Antibody Fv variants against a YCII-related domain-containing protein

Target, a YCII-related domain-containing protein from Actinomycetes: MDFVLLIHGDEMLWDAFSESERTRMAEAHRQFGRAMVMAGVKVKYGAGLTRSREGKLVRPDGPAVAGPYAVGREQIGGIWIIEVKSAEEAEAWARKMPYAPGDIVEVRPCDPTA

Starting Fv: VH: QVQLQESGPGLVKPSETLSLTCTVSGFSVSSSFLHWVRQAPGKGLEWLGVIFYDGYTVYNTPFTSRLTISVDTSKNQFSLKLSSVTAADTAVYYCARQVGAPLEHWGQGTLVTVSS VL: EIVLTQSPDFQSVTPKEKVTITCRASQSVADFLHWYQQKPDQSPKLLIKHADELHSGIPSRFSGSGSGTDFTLTINSLEAEDAATYYCQQVMDVTLTFGQGTKLEIK

Predicted complex (target, then binder):
């Protein structure tokens, strides 16, 4: 079963990280990916996202406009897509992910018919 | 048919480097996660480390300063080097292949004795 | 590091009896726990994967159960050939660990 792990957090707290803190978090996420792979989890994708202000909102009938989609400090900052046996496995891995203060991971199953 | 076979000297002197090779068949070393595990006489299994398909290595904490695991894709082999050995390193050494999560395929093991 | 503690360390058993071996993890490993059998002078052999999945070719008298921190290996009608040492193993972080082993001997 495929699951999406969506990292939500406060972009102002992320912007306050020093360069060394950013490097440590990037390495912690690489290690998280390695731990999953070593455990036999199929990691289909993993990426950190740029800040929401660098995104574009696109409608079928208009020009692209700057994001974020929803106004506020809480934004999506990263994504993992993993194949595991159950939601319980996905949630167990979500608990082991590196968290910045205030981060929350949303665990969502992928629709196999879509 | 998957096979793993350990080879190397059965006797190593204290302070020297223990060097072992695992020759594999039925799969490519470049497509697998490959482990070394040892077992001192009368004791339990002790994991030493793993090499990932991309060359990344993870070593068990007590061995990080002494252990090197490497791969030779042209010979379909991977190897272990353990430096500065003592009598405590006397053990049967196993190579093993990870399939999914568990260590599914194991070599027959080779005894290495560290003695003067 | 996740420590796995097996119980008992040793058990003398009678053929056809039910045998239960436990493994306790120092922190949750979900179902990422595997069981191995090692007969005297042989390499370890995979028995159970993901806590309860019987590996191909393993007799159905073997079963596993548990999740999180508490796991059980059961042999429902012991045979003489089952005299061996049994190990649990986890990898929920990058450090792989084994339990200390449970040795079964036939009476």
């Amino acid at each position: 079963m495929d699951f999406v792990l969506l990292i939500h957090g406060d972009e102002m707290l992320w912007d306050a990280f020093s360069e060394s803190e950013r490097t440590r978090m990037a390495e912690a996420h690489r290690q998280f990916g390695r731990a999953m792979v070593m455990a036999g989890v199929k990691v289909k994708y993993g990426a950190g996202l740029t800040r929401s202000r660098e995104g574009k909102l696109v409608r079928p009938d208009g020009p692209a406009v700057a994001g974020p989609y929803a106004v506020g400090r809480e934004q999506i900052g990263g994504i993992w897509i993993i194949e595991v046996k159950s939601a319980e496995e996905a949630e167990a891995w979500a608990r082991k992910m590196p968290y910045a203060p205030g981060d929350i991971v949303e665990v969502r199953p992928c629709d196999p018919t879509a | 048919q998957v096979q793993l076979q350990e080879s190397g000297p059965g006797l190593v002197k204290p302070s020297e480097t223990l060097s072992l090779t695992c020759t594999v068949s039925g799969f490519s070393v470049s497509s697998s996660f490959l482990h070394w595990v040892r077992q001192a006489p009368g004791k339990g299994l002790e994991w030493l480390g793993v090499i990932f398909y991309d060359g990344y290595t993870v070593y068990n904490t007590p061995f990080t300063s002494r252990l090197t695991i490497s791969v030779d894709t042209s010979k379909n082999q991977f190897s272990l080097k353990l430096s500065s050995v003592t009598a405590a390193d006397t053990a049967v050494y196993y190579c093993a292949r990870q399939v999914g999560a568990p260590l599914e395929h194991w070599g027959q093991g080779t005894l290495v004795t560290v003695s003067s | 590091e996740i420590v796995l503690t097996q119980s008992p360390d040793f058990q003398s058993v009678t053929p056809k009896e039910k045998v239960t071996i436990t493994c306790r993890a120092s922190q949750s490993v979900a179902d990422f726990l595997h069981w191995y059998q090692q007969k005297p002078d042989q390499s370890p052999k995979l028995l159970i994967k993901h806590a309860d999945e019987l590996h191909s070719g393993i007799p159905s008298r073997f079963s596993g159960s548990g999740s999180g921190t508490d796991f059980t290996l059961t042999i429902n009608s012991l045979e003489a050939e089952d005299a061996a040492t049994y190990y649990c193993q986890q990898v929920m972080d990058v450090t792989l660990t084994f339990g200390q082993g449970t040795k079964l001997e036939i009476k």

The site was mostly helical, comprising target Gln31, Arg34, Ala35, Val37, Met38 and Ala39 in one stretch and Glu89, Ala92, Trp93 and Lys96 in another. Loop residues Gly40, Val41 and Lys85 and strand residue Val84 completed it. Binder residues are marked HC (heavy chain) or LC (light chain) and numbered sequentially along each chain; unmarked residues belong to the target. None of these antibodies was made or assayed, so all structures and effects on binding are predictions.

At the start, the HC covered Gln31, Arg34, Val37 and Met38, with HC Gln98 hydrogen-bonded to the Met38 backbone. The LC shared that helix and reached across to the other, placing LC Phe32 and LC Met92 against Trp93. LC Asp31 and LC Glu53 formed salt bridges with Lys85. Each variant was built on and compared with the parent, the best design up to that point.

LC F32L/H50F was predicted to bind more weakly than the starting design. In CDR-L1, LC Phe32 had spanned Ala39, Val41, Glu89 and Trp93, whereas leucine reached only Glu89 and Trp93. In CDR-L2, LC His50 had hardly met the target, and its replacement made a backbone hydrogen bond to Lys85. Some LC packing on Arg34 and Met38 also disappeared. The shorter reach of leucine was a plausible cause, although the changes were not separated.

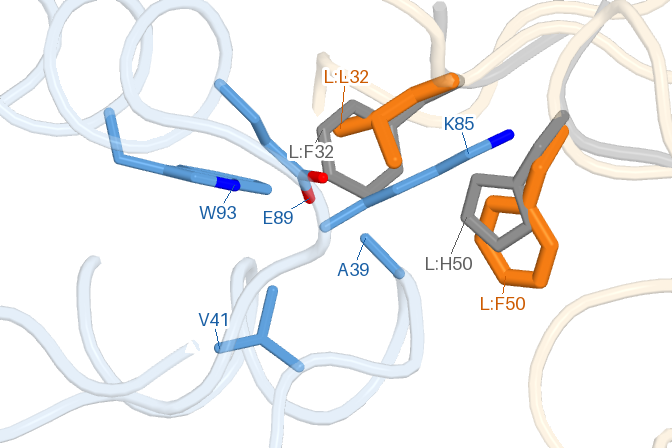
LC F32L/H50F, with old side chains in gray, new ones in orange, and target Ala39, Val41, Lys85, Glu89 and Trp93 in blue. Each close-up shows one of several predicted models, with close polar atoms joined by dashes; some don't hold up in repeat predictions, and the text doesn't count them.

HC A101W with LC D31Y/V94L was strongly disfavored by the calculation. In the parent, HC Ala101 had skimmed Met38, Ala39 and Gly40, LC Asp31 had paired with Lys85, and LC Val94 had rested on Arg34 and Ala35. The variant could not be placed reliably, so its contacts were unknown. Every change added bulk and one removed a charge, leaving both crowding and a lost salt bridge as possibilities.

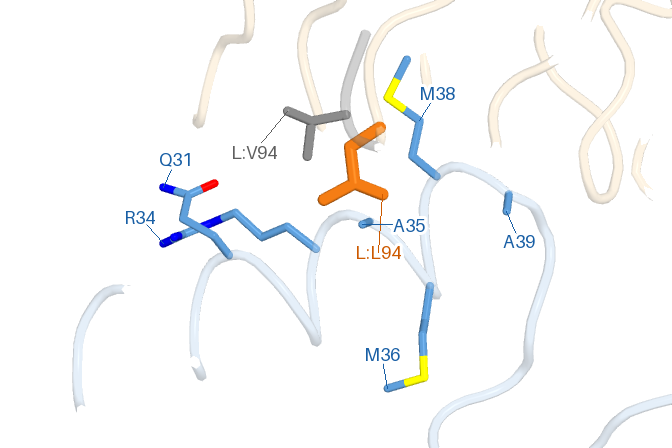
LC V94L, with the variant overlaid on the parent's pose, near target Arg34, Ala35 and Met38.

Predicted affinity was essentially unchanged by LC L96I, and the parent was retained. This CDR-L3 leucine had only grazed Met38, while its isomer packed against it. LC Val94 meanwhile lost contact with Arg34, which may have offset the gain.

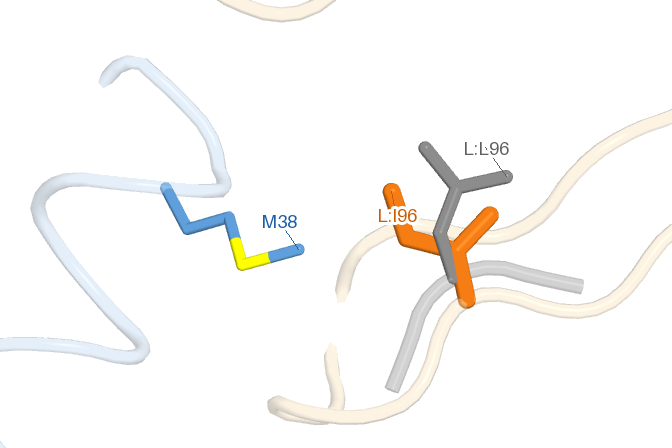
LC L96I beside target Met38.

With HC G100S and LC M92V, predicted affinity decreased sharply. HC Gly100 in CDR-H3 had lightly touched Gly40, and LC Met92 in CDR-L3 had stretched over Ala92, Trp93 and Lys96. No dependable model of the new complex emerged. A short, branched valine might have covered that patch poorly, but the serine could also have contributed.

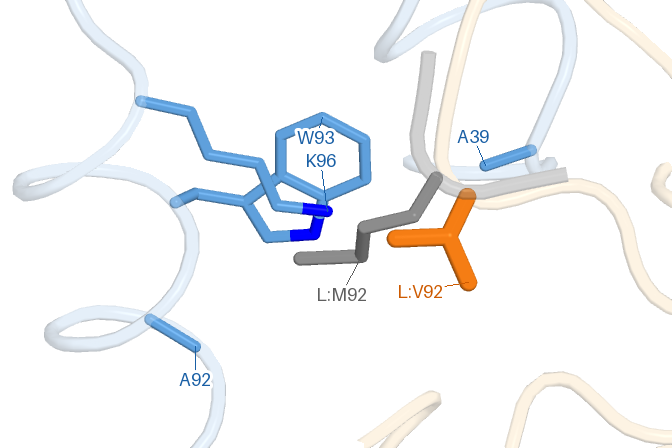
LC M92V with target Ala39, Ala92, Trp93 and Lys96.

LC D31N was predicted to bind worse. The CDR-L1 aspartate had formed a salt bridge with Lys85 while lying close to the like charge of Glu89. Neutral asparagine hydrogen-bonded to Glu89 but gave up the bridge, and LC Phe32 slipped off Ala39. Since the two side chains are similar in size, the result suggested that pairing with Lys85 was worth more than relief from the nearby acid.

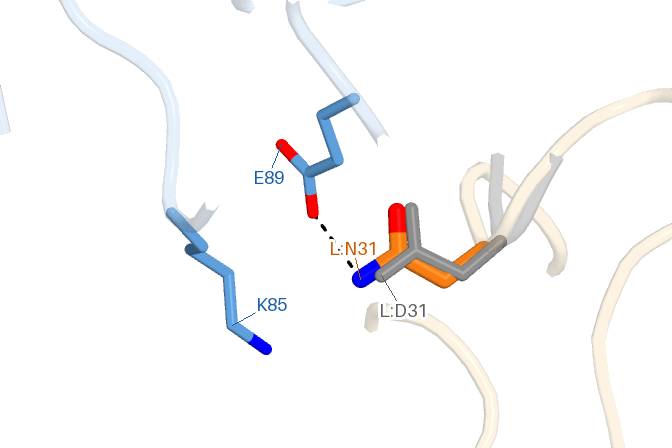
LC D31N near target Lys85 and Glu89.

The calculation disfavored HC V50L combined with LC V91M. Both valines, in CDR-H2 and CDR-L3 respectively, had contacted Met38, and both longer replacements still did. However, LC Met91 lacked the valine's contact with Ala39, and LC Val94 came away from Arg34. The extra length apparently disturbed neighboring packing without reaching anything new.

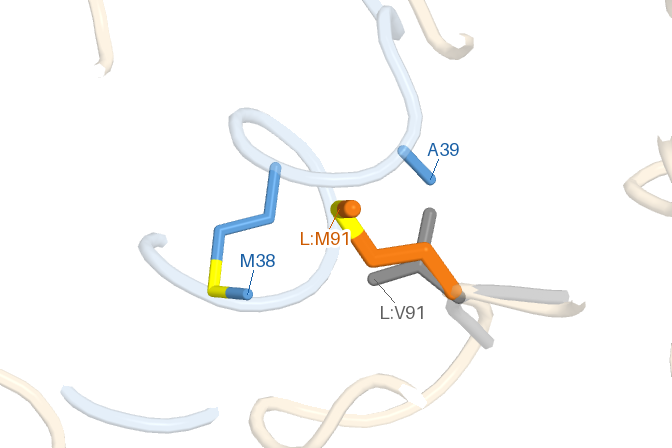
LC V91M beside target Met38 and Ala39.

LC A30F decreased predicted affinity. The CDR-L1 alanine had scarcely reached Ala92, while the ring lay against both Glu89 and Ala92. Other contacts appeared too, including a salt bridge from LC Asp93 to Lys96. In exchange, LC Asp31 and LC Phe32 stopped packing against Glu89, and LC Met92 left Ala92. The ring seemed to have taken over surface that its neighbors had used to better effect.

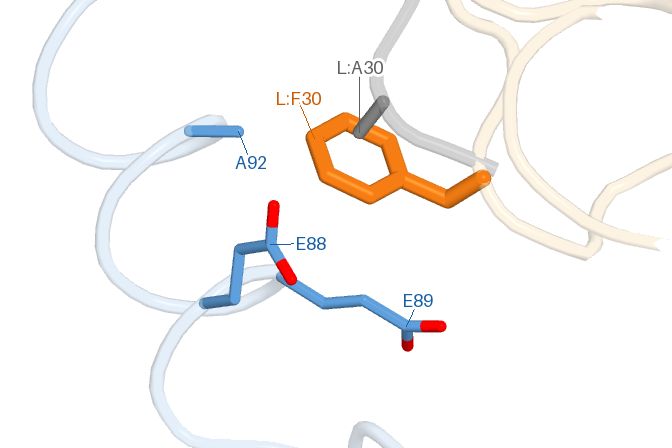
LC A30F with target Glu88, Glu89 and Ala92.

HC G100T was predicted to bind about as well as the parent and was not carried forward. Glycine had brushed Gly40, and threonine made similarly faint contact with Met38, Ala39 and Gly40. A hydrogen bond from LC Gln27 to Lys96 appeared elsewhere without evident benefit. The position thus accepted a small side chain but made little use of it.

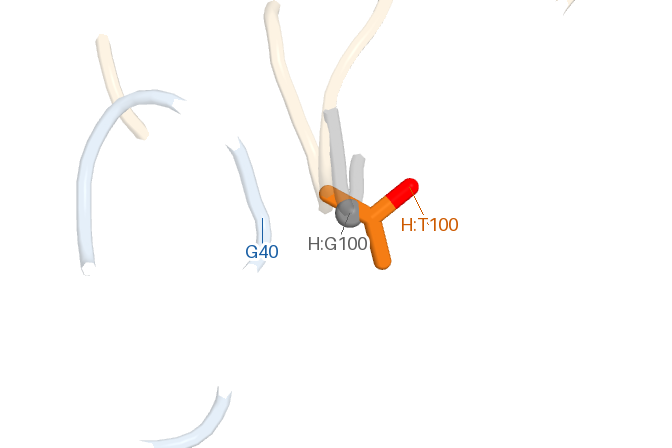
HC G100T next to target Gly40.

HC Y56D with LC F32Y was predicted to bind more tightly and became the parent. In CDR-H2, HC Tyr56 had hydrogen-bonded to Gln31 and leaned on Arg34; aspartate lost that hydrogen bond but stayed against Arg34 and formed a salt bridge with it. LC Tyr32 kept the ring's packing on Ala39, Val41, Glu89 and Trp93 and added hydrogen bonds to Glu89 and Trp93. A tyrosine hydroxyl suits such partners, since it can donate to a carboxylate and accept from an indole NH. Either change, or both, could have supplied the gain.

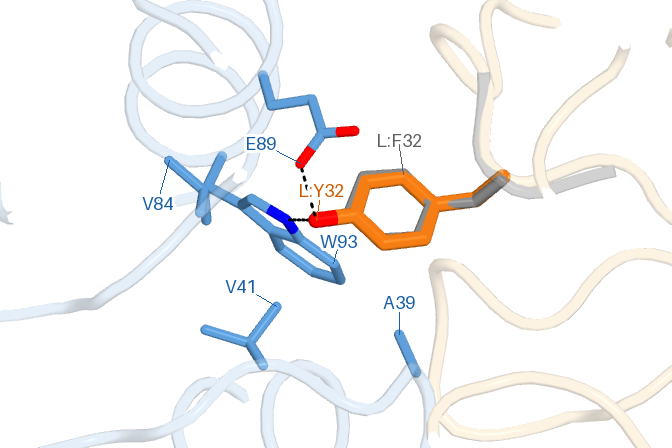
LC F32Y among target Ala39, Val41, Val84, Glu89 and Trp93.

HC Q98Y with LC Y32L/V91W was predicted to bind far worse than this new parent. The changes removed the glutamine that bonded to the Met38 backbone and the tyrosine that linked the two helices, and put a large indole where LC Val91 had met Met38. With no trustworthy placement for the variant, the loss could not be traced to any one of them.

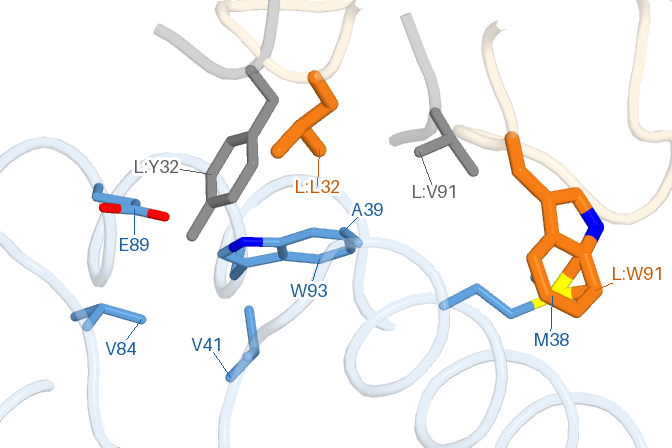
LC Y32L/V91W with target Met38, Ala39, Val41, Glu89 and Trp93.

For HC F33I with LC V91L/V94P, predicted affinity decreased. HC Phe33 in CDR-H1 had packed against Val37, which isoleucine only just reached. LC Leu91 and LC Pro94 preserved the valines' contacts with Met38 and Ala35, respectively. Poorer coverage of Val37 was the visible loss, though a cost from the LC changes, such as proline's constraint on the loop, remained possible.

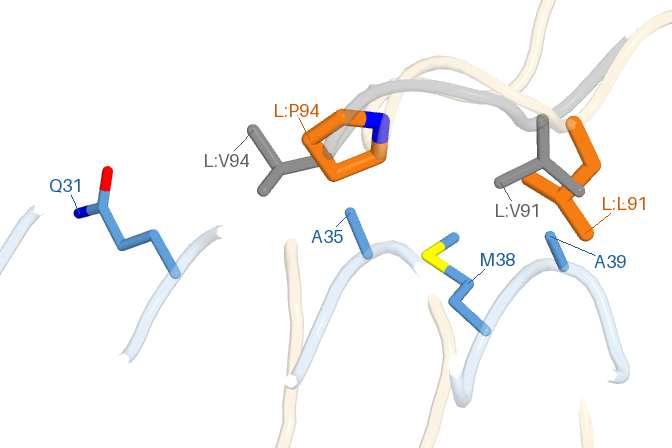
LC V91L/V94P near target Gln31, Ala35, Met38 and Ala39.

LC L96W was favored by the calculation and carried forward. In this parent the leucine already packed against Met38, as did the tryptophan that replaced it. Around them, HC Val58 gained contact with Met38 and LC Val91 lost it. The broad indole may have fitted the methionine better, as aromatic rings often pair well with its sulfur-containing side chain.

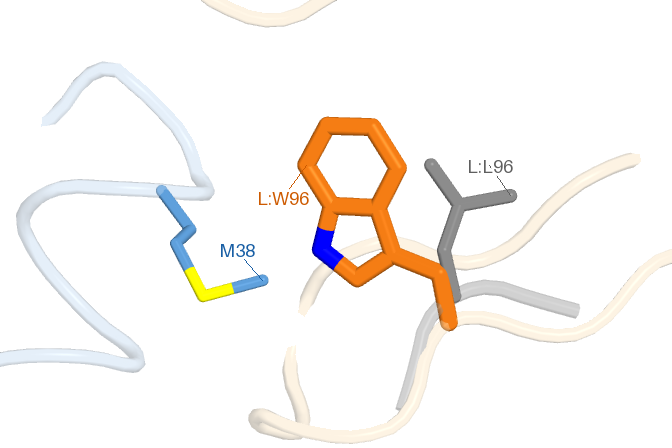
LC L96W beside target Met38.

HC Q98L/G100N with LC D31H was predicted to bind more weakly. HC Leu98 had no polar side chain to maintain the hydrogen bond to the Met38 backbone, and LC His31 lost the Lys85 salt bridge, keeping only a glancing contact with Glu89. HC Asn100 stayed as peripheral as the glycine, and HC Val58 withdrew from Met38. The lost polar interactions were the likeliest explanation, in line with LC D31N.

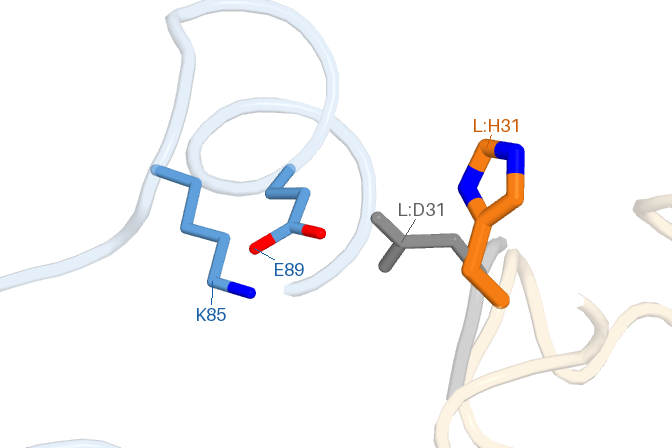
LC D31H near target Lys85 and Glu89.

HC F52Y/A101L with LC Y32V brought a large decrease in predicted affinity. In the parent, HC Phe52 had lain on Arg34 and Met38, HC Ala101 on Ala39, and LC Tyr32 across both helices. The variant was modelled in a different pose, with HC Tyr52 at Met12 and Arg73, HC Leu101 at Leu13, Phe17, Glu21 and Pro101, and LC Val32 at Pro101. The move suggested that these side chains together no longer suited the original site.

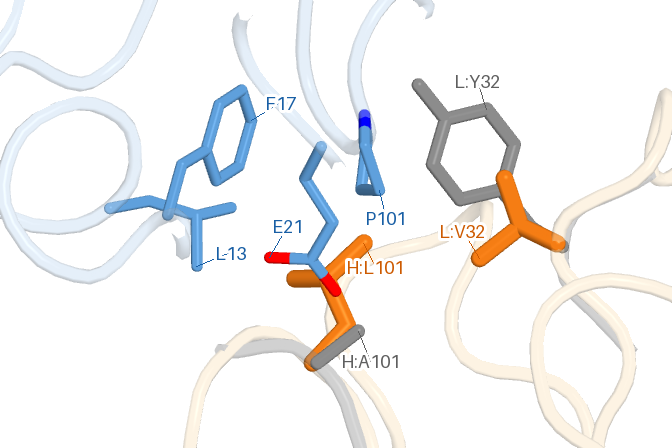
HC A101L and LC Y32V, with the parent overlaid on the variant's pose, near target Leu13, Phe17, Glu21 and Pro101.

HC V58E left predicted affinity about where it was, so the parent stood. The CDR-H2 glutamate kept the valine's contact with Met38 and added packing and a salt bridge with Arg34, while LC Val94 also reached Met38. These contacts did not explain the lack of improvement. Arg34 already had a partner in HC Asp56, which perhaps limited the value of another acid.

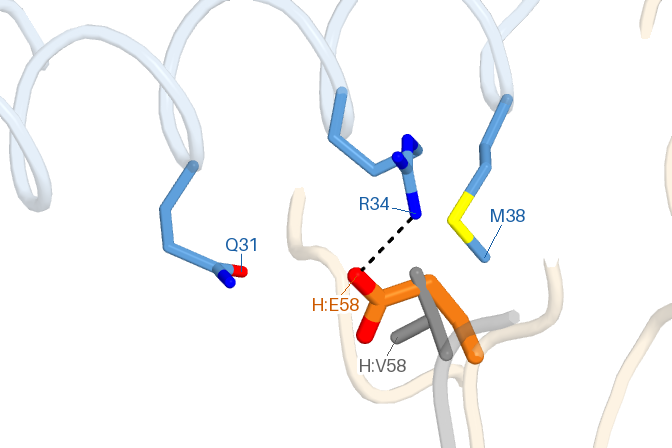
HC V58E with target Gln31, Arg34 and Met38.

LC Y32M was predicted to bind much more weakly. Methionine still touched Glu89 and Trp93 but hydrogen-bonded to neither, and it no longer packed against Ala39 or Val41. As a lone change, it showed how heavily the prediction depended on this tyrosine. A flexible hydrophobic chain apparently could not stand in for a broad ring with a polar tip.

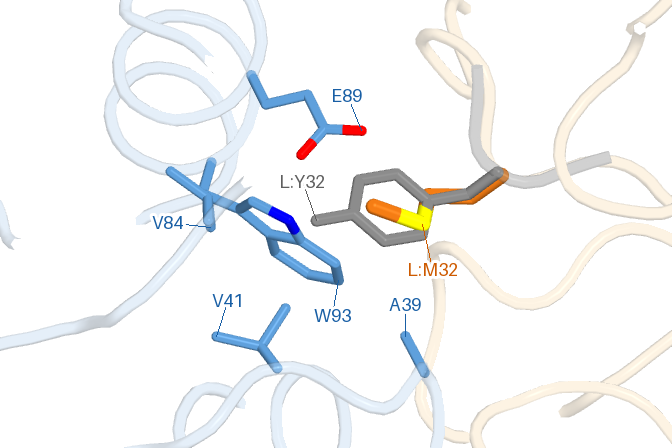
LC Y32M among target Ala39, Val41, Val84, Glu89 and Trp93.

With HC V58E/A101S and LC M92F, predicted affinity increased, and the variant became the parent. HC Glu58 again bridged to Arg34, and HC Ser101 replaced alanine's packing on Ala39 with a hydrogen bond to that residue's backbone. LC Phe92 covered Ala92, Trp93 and Lys96, as methionine had. Nearby, LC Asp93 gained a salt bridge with Lys96 and LC Val94 contacted Met38. Because HC V58E alone had been neutral, the gain probably required the serine, the phenylalanine or both, but their shares were unresolved.

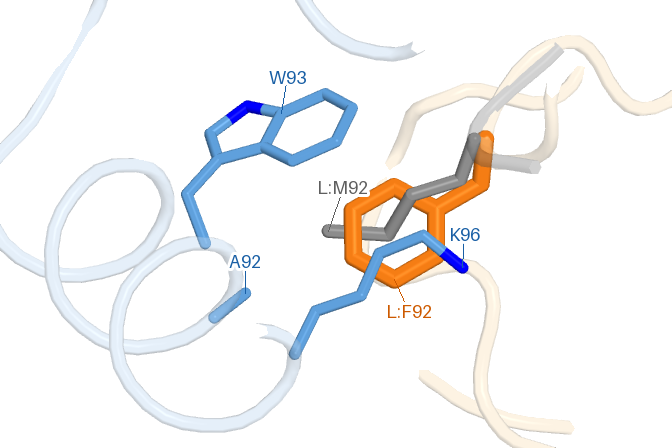
LC M92F beside target Ala92, Trp93 and Lys96.

HC F52L with LC Y32H/D52E was disfavored by the calculation. HC Leu52 held on to Arg34 but lost Met38. LC His32 retained a hydrogen bond to Glu89 and packing on Trp93, but lost Ala39, Val41 and the hydrogen bond to Trp93. LC Asp52 had only brushed Lys85; glutamate found no stable partner, and neighboring LC Glu53 lost its salt bridge to that lysine. Any of these losses could have contributed.

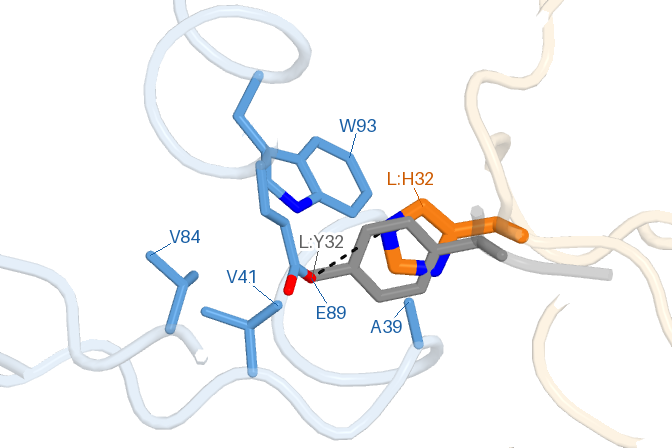
LC Y32H among target Ala39, Val41, Val84, Glu89 and Trp93.

The best design overall carried HC Y56D/V58E/A101S and LC F32Y/M92F/L96W. It was predicted to bind far better than the starting Fv, and its interface was modelled with confidence.

Final Fv: VH: QVQLQESGPGLVKPSETLSLTCTVSGFSVSSSFLHWVRQAPGKGLEWLGVIFYDGDTEYNTPFTSRLTISVDTSKNQFSLKLSSVTAADTAVYYCARQVGSPLEHWGQGTLVTVSS VL: EIVLTQSPDFQSVTPKEKVTITCRASQSVADYLHWYQQKPDQSPKLLIKHADELHSGIPSRFSGSGSGTDFTLTINSLEAEDAATYYCQQVFDVTWTFGQGTKLEIK

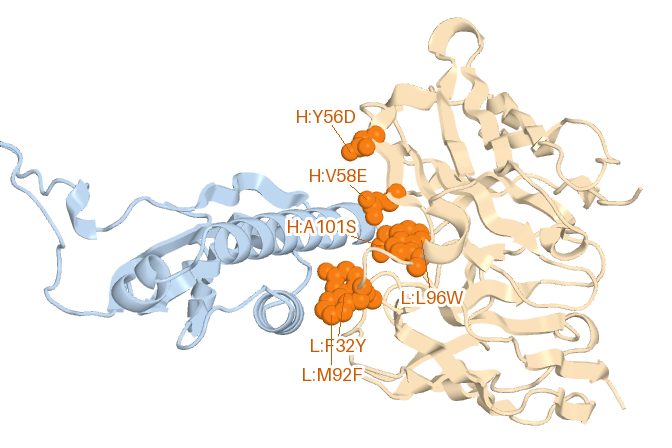
The whole final complex, with the target in pale blue, the binder in pale orange, and side chains that differ from the start as orange spheres.

Taken together, the predictions favored a binder that spanned both helices with tyrosine at LC 32, packing on Ala39 and Val41 while hydrogen-bonding to Glu89 and Trp93. They also favored a hydrophobic, aromatic-rich enclosure for Met38, formed by HC Trp47, HC Val50, HC Phe52, LC Val94 and LC Trp96, the last of which helped as a single change. HC Phe33 covered Val37, and a large nonpolar side chain at LC 92 covered Ala92, Trp93 and Lys96.

Around this core, the favored design met the target's basic residues with acids: HC Asp56 and HC Glu58 at Arg34, LC Asp31 and LC Glu53 at Lys85, and LC Asp93 at Lys96. Support was most direct for LC Asp31, whereas HC Glu58 added nothing evident alone. Polar HC Gln98 and HC Ser101 engaged the backbone of Met38 and Ala39.

The predictions argued against smaller or nonaromatic residues at LC 32, loss of the acid at LC 31, and a bulky ring at LC 30. Variants that enlarged LC Val91, replaced HC Gln98, or put valine at LC 92 were also disfavored, although each of those changes was seen only alongside others.